# Fitting a helical minibinder to an Acinetobacter DUF6985 protein

How does a helix grip a surface where greasy and charged groups sit side by side? That is the problem posed by this site on a DUF6985 domain-containing protein from Acinetobacter. Leucines, tyrosines and a proline offer surface to cover, but among them lie carboxylates, lysines and loop backbone that give up water at a cost. Every structure and binding effect here is a prediction and may be mistaken.

The target: MGTLNDNVFGELYNKELLWLRPYEIEIFHTLYPIELNVYTYEDDGSDITQNQRDTFINFELNKKNILDNVEKEIQKYCYEKFQIAELEGIKKVILKYLKIIHTEVGEDRKLGFIFDSIFDPELGIGVLVINEQVVEVGVQDIVL

The 63-residue starting binder: MTKEEQRAILEAQLAAADERKKALAELDRKYGIKLGLEEFFVKEMSKINDERAMLIQKLQKLD

Modelled complex:
């Protein structure tokens, strides 16, 4: 499958039929080198939509604010579900990757964050962002 | 191979991963904190979750 070059995402490489690129996210005072997954239904990536490109563009324009909100909503979730008052000092919630969810032009812009969690290793943590707003924090499956 | 055959294989693999995940979670519940193995269980569960996520995303492609 090789590589794909997109005007917005740049160079993507194929791994297990997923289209990926290296990316960096700083969250919880930790810099995570991760893979950004631009999700496609076609194996050759021919169905990347302008809505997915807009999702990435708007994420990049609002990155600090969105990530600040992701941190806050994860903290709230962990407090409510696991009675953890702080996520300080220790990498107990570990960012794994970011997914640009496949959406058609005219639909909401959607992306998901996937985390491992020492508090819930079985189910992990997923964060769904719609139109640059965190709308749900739950198990990883909410964004798969 | 047909989409129906591919789906059946992926669904069987997903079910197997889910069973391994449940078994590991039970071991973690019983022994994880008691034996100081929290990081071990996080790492092993992460491997299964990565496999599971891949299978789910492959299944989505067949829809």

The binder's second helix runs along the site, with its first helix contributing near the target's P121 and E122. Each mutant is built from the best design so far, the incumbent, and compared with it.

## Q57H

What Q57H does to predicted binding is strengthen it. The glutamine lies against the target's L18 and Y39 and hydrogen bonds to K99. Histidine instead meets the target's L17, Y39 and Y41 and bonds to the backbone of T40. A flat ring with polar nitrogens plausibly suits this mix of aromatic surface and exposed backbone. The mutant becomes the incumbent.

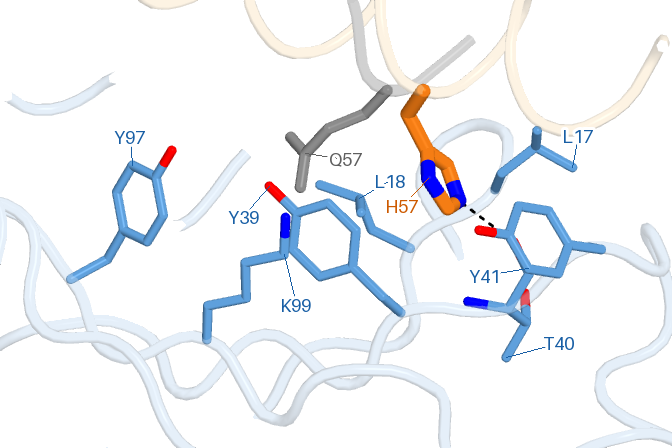
Q57H beside L17, Y39, T40 and Y41, with the old side chain gray, the new one orange and target residues blue. The close-ups each come from a single predicted structure, whose polar contacts are dashed; only those that persist from model to model count as bonds in the text.

## D50S + A53T + Q60F

Applied to this binder, D50S + A53T + Q60F is predicted to be severely detrimental. No reliable complex emerges, so only the old contacts offer clues. Serine cannot reproduce D50's salt bridge to the target's K96, while threonine and phenylalanine add bulk at positions near the target's L144. Any of these could matter, and the incumbent stays.

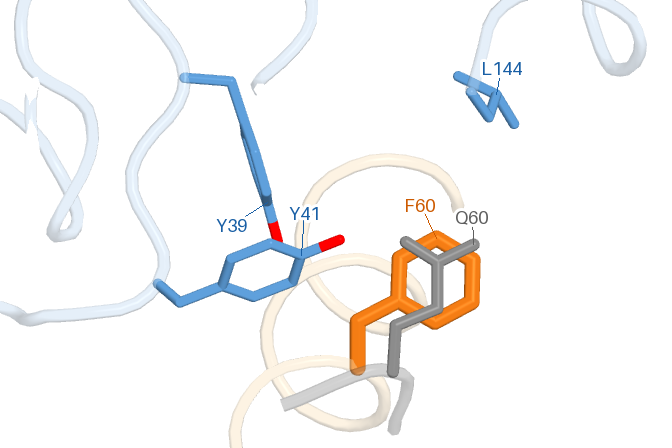
Q60F near the target's Y39, Y41 and L144.

## D28E + M54W + K61I

The modelled interaction with the D28E + M54W + K61I mutant suffers badly. E28 reaches the target's P121, but W54 loses methionine's contact with L18. I61 still touches the target's Y41, without lysine's backbone hydrogen bond or salt bridge to D43. The binder's H57 also slips off L17 and Y41, suggesting a disturbed fit at this end. The set is dropped.

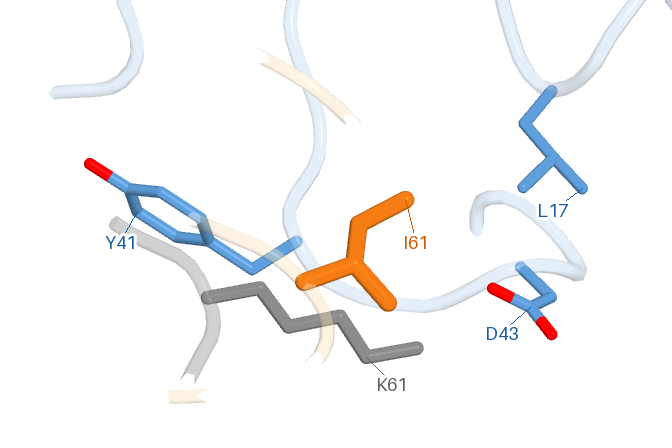
K61I among the target's L17, Y41 and D43.

## Q60R

Q60R leaves predicted binding about where it was. Glutamine only grazes the target's Y41 and L144, whereas arginine rests on Y41 and bonds to the L144 backbone. It also brings positive charge near the target's K99, which may cancel the gain. The incumbent keeps Q60.

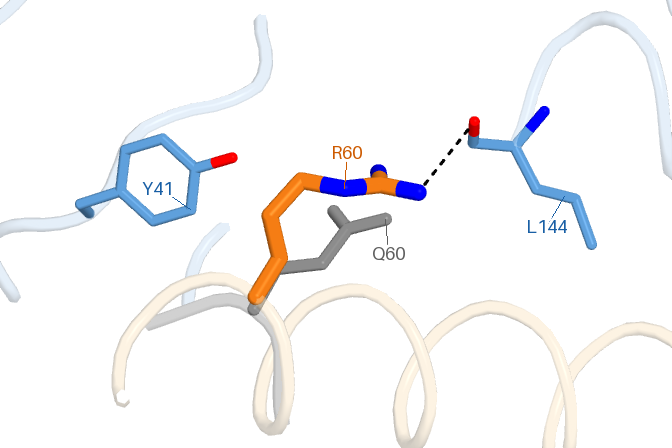
Q60R with the target's Y41 and L144.

## V42A + R52I + K61R

V42A + R52I + K61R is expected to be very harmful to binding, and yields no trustworthy arrangement. Alanine shortens a side chain that covers the target's D116, I118 and P121, and isoleucine cannot form R52's salt bridge to D141. K61R preserves charge but alters reach. Their effects cannot be separated, and none is kept.

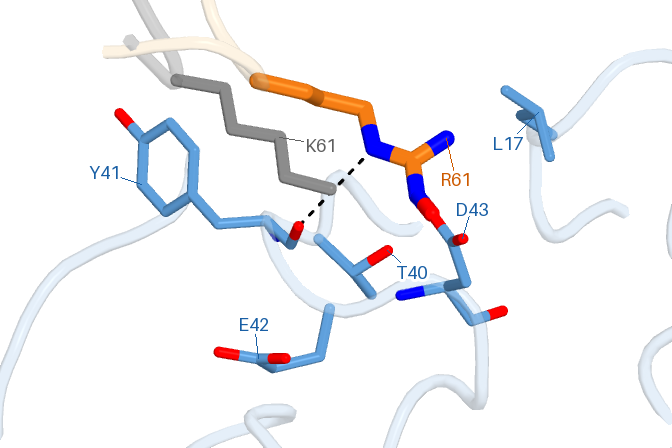
K61R near the target's L17, Y41 and D43.

## A53V + K58H + K61E

With A53V + K58H + K61E, the computed interaction deteriorates sharply. V53 touches the target's L144 as alanine does. H58 trades a salt bridge with the target's E16 for contact with L17, and E61 puts negative charge beside D43, lysine's former partner. Electrostatics is a reasonable suspect, and the mutant is discarded.

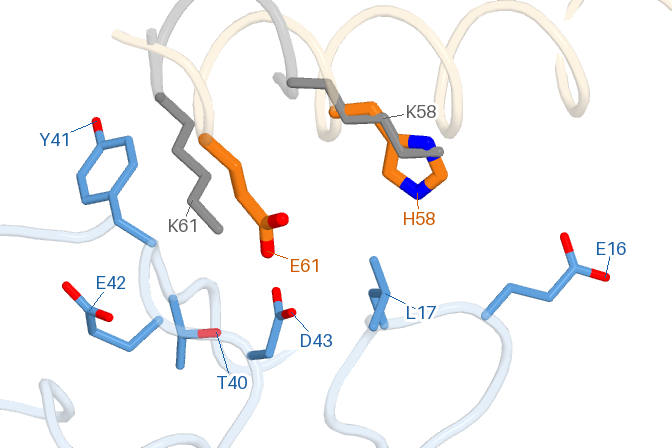
K61E and K58H near the target's E16, L17, Y41 and D43.

## M45F

M45F strengthens predicted binding. Both side chains lie against the target's P121 and E122, so the partners alone do not explain the gain. Aromatic rings often stack well on proline, and phenylalanine may cover this loop more snugly than flexible methionine. This is the new incumbent.

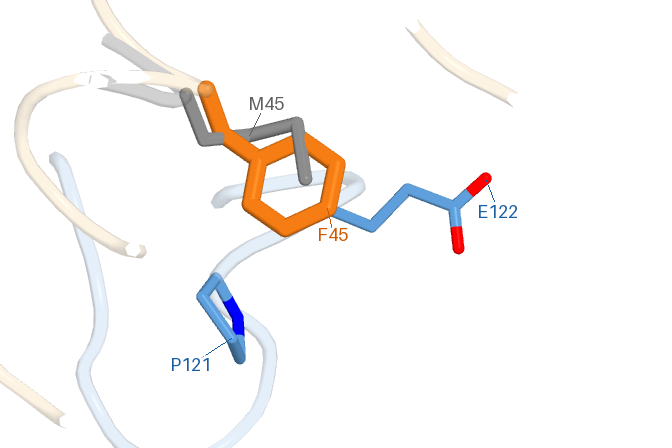
M45F against the target's P121 and E122.

## N49R

N49R is predicted to be roughly neutral for binding. Asparagine bonds to the backbone of the target's E122. Arginine stretches across Y97, I114, Q140 and L144 and forms a salt bridge with D116. Meanwhile, the binder's K21 and S46 lose hydrogen bonds to the target's E122 and K96, respectively, perhaps evening the trade. N49 stays.

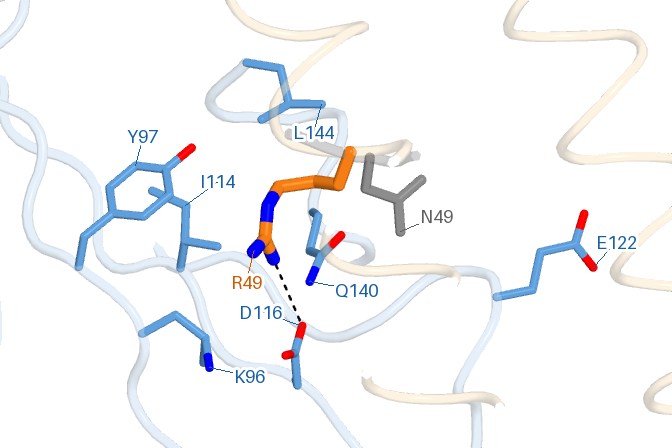
N49R among the target's Y97, I114, D116, Q140 and L144.

## N49S

The modelled interaction is essentially unaffected by N49S. Serine bonds to the target's Q140 instead of the E122 backbone, which the binder's K21 also releases. Position 49 seems to accept polar side chains of quite different sizes. The incumbent holds.

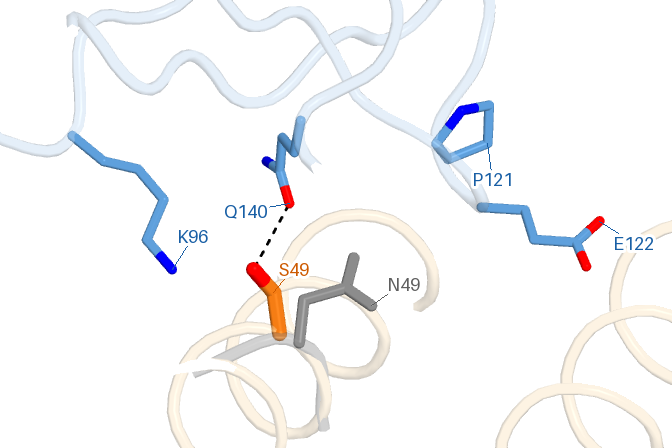
N49S near the target's E122 and Q140.

## H57V

What H57V does to predicted binding is weaken it. Valine touches the target's L18 and Y39, but gives up L17, Y41 and the hydrogen bond to T40's backbone. A small, nonpolar side chain apparently cannot match the ring's reach and polarity, so histidine remains.

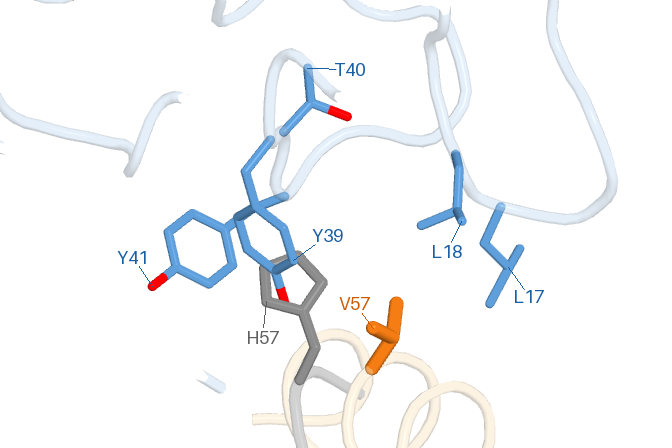
H57V beside the target's L17, L18, Y39, T40 and Y41.

## A25L + R52E + K61E

A25L + R52E + K61E is predicted to be strongly detrimental, with no convincing complex. Leucine adds bulk where alanine brushes the target's E122. The glutamates reverse the charges of R52, which pairs with the target's D141, and K61, which bonds to Y41's backbone. Repulsion from these acidic surroundings is plausible, and the set is abandoned.

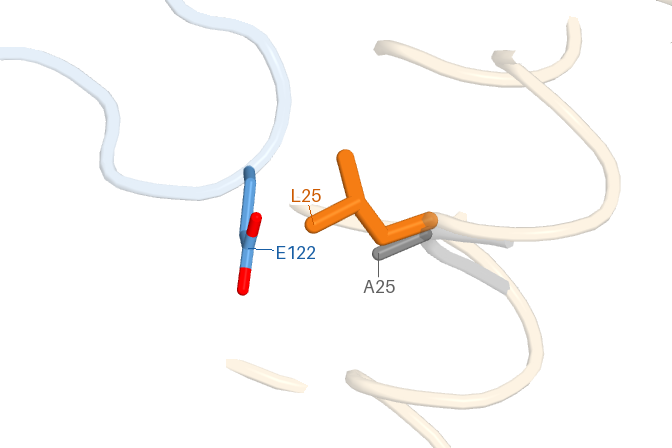
A25L near the target's E122, with the mutant laid onto the earlier design's pose.

## A53V + H57F + K61L

Computed binding suffers heavily with A53V + H57F + K61L. V53 makes fuller contact with the target's L144, and L61 covers L17 and Y41. F57, however, sits against L18, K99 and L144, away from histidine's partners. Neither F57 nor L61 can supply the old side-chain hydrogen bonds to the target's backbone, which may outweigh the added nonpolar contact. Nothing carries forward.

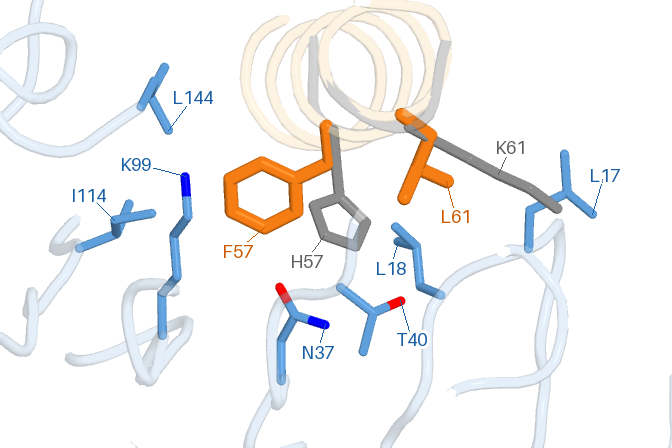
H57F and K61L near the target's L17, L18, K99 and L144, with the old binder laid onto the new pose.

## Q60R alongside F45

On the incumbent carrying F45, Q60R again leaves predicted binding much as it is. Glutamine already rests on the target's Y41. Arginine adds the bond to L144's backbone, still with K99's positive charge nearby, and is not adopted.

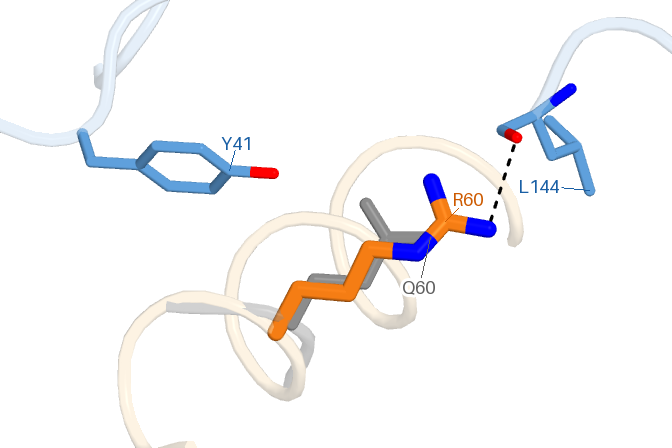
Q60R next to the target's Y41 and L144.

## D28Y + N49R + Q60R

D28Y + N49R + Q60R is predicted to benefit binding. Y28 lies against the target's P121, which aspartate hardly reaches. R49 trades the E122 backbone for a D116 salt bridge and contact with I114, Q140 and L144, while R60 bonds to L144's backbone. Each arginine is neutral alone, but tyrosine is never tested alone, so the gain could come from it or from the combination. All three enter the incumbent.

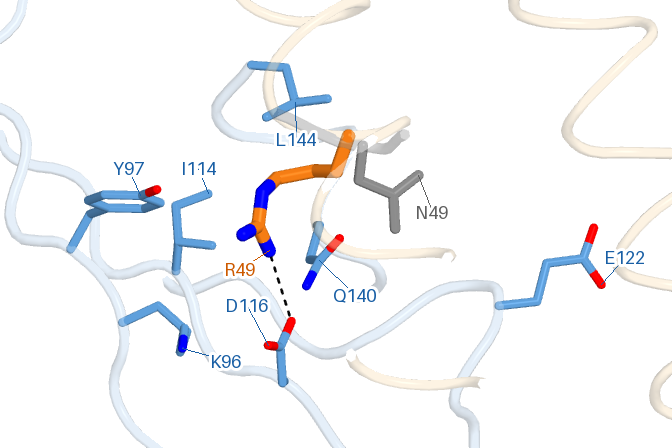
N49R near the target's I114, D116, Q140 and L144.

## K21H + F45Q + K58L

The predicted interaction with K21H + F45Q + K58L is much poorer. H21 adds a hydrogen bond to the target's E122 backbone. Q45 still touches P121 and E122 but lacks an aromatic face, and L58 forfeits the salt bridge to E16. The binder's R49 also leaves the target's I114 and L144. These losses may act together, and the incumbent stands.

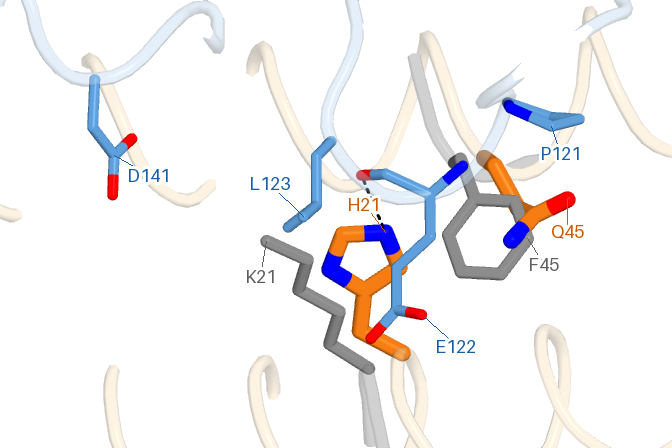
F45Q and K21H around the target's P121 and E122.

## R52K

R52K makes little difference to modelled binding. Arginine forms a salt bridge with the target's D141, whereas lysine scarcely reaches it. The close pairing therefore seems dispensable, at least while positive charge remains nearby. R52 is retained.

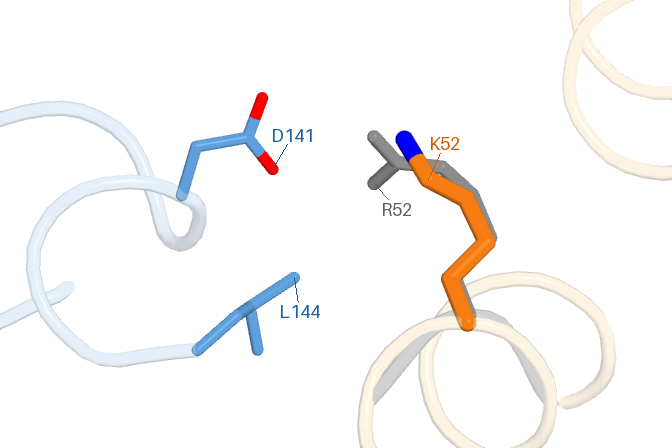
R52K near the target's D141 and L144.

## E39D

E39D is expected to be neutral for binding. Either acid only skims the target's I118, so shortening the side chain probably has little to disturb. The incumbent is unchanged.

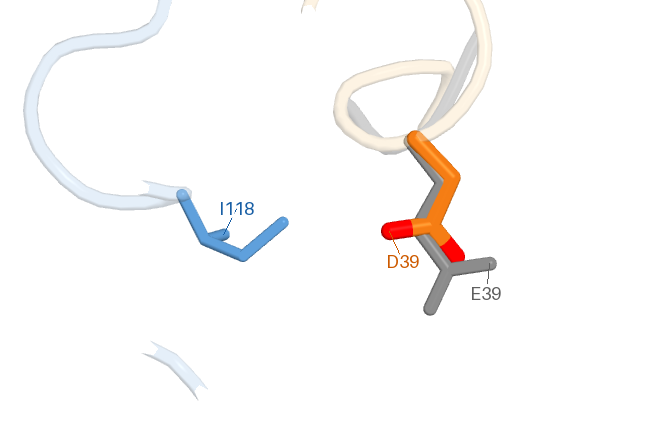
E39D beside the target's I118.

## K21R

The computed interaction barely responds to K21R. Arginine keeps lysine's contact with the target's E122 and adds a salt bridge. Competition from water may leave that pair worth little, and K21 stays.

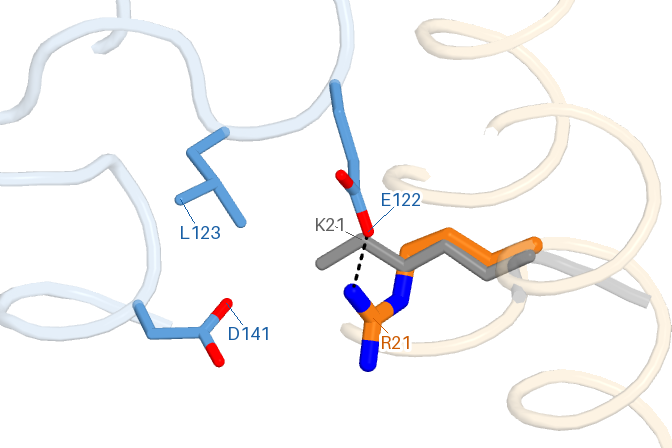
K21R near the target's E122, L123 and D141.

## The resulting binder

The best design carries D28Y + M45F + N49R + Q57H + Q60R. It is predicted to bind far better than the start, with a confidently modelled interface.

Its sequence: MTKEEQRAILEAQLAAADERKKALAELYRKYGIKLGLEEFFVKEFSKIRDERAMLIHKLRKLD

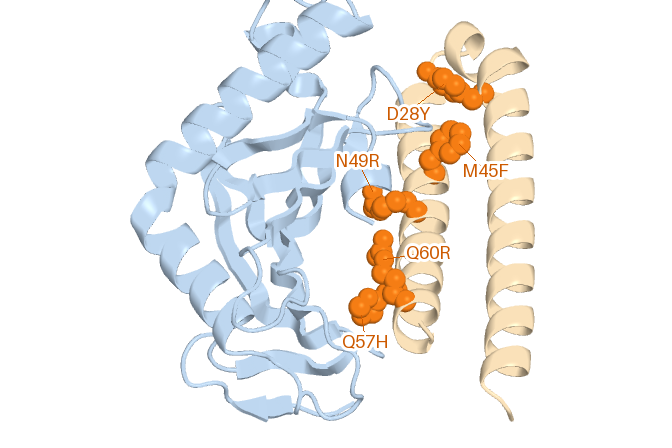
The final complex, with the target pale blue, the binder pale orange and side chains that differ from the start as orange spheres.

## What this target wants

The predictions favor rings at both ends of the site, with the clearest evidence at binder positions 57 and 45. Histidine at 57 fits among the target's L17, Y39 and Y41 while bonding to T40's backbone. Phenylalanine at 45 covers the target's P121 and E122, with the binder's Y28 also on that proline. Nonpolar V42, M54 and I56 on the binder cover the target's I118, L18 and L144, respectively, though none is tested alone.

Around these, the models favor long, positive side chains: the binder's R49, R52 and K58 face the target's D116, D141 and E16, while R60 and K61 reach exposed backbone. Positions 21, 39, 49, 52 and 60 tolerate the single changes tried, and an extra salt bridge need not improve predicted binding.

The predictions argue against a small nonpolar residue at 57, and more tentatively against acids at 52 or 61 and removing the charge at 58. Every mutant that replaces K61 fares much worse, but always with other changes, so keeping that lysine is a sensible precaution rather than an established requirement.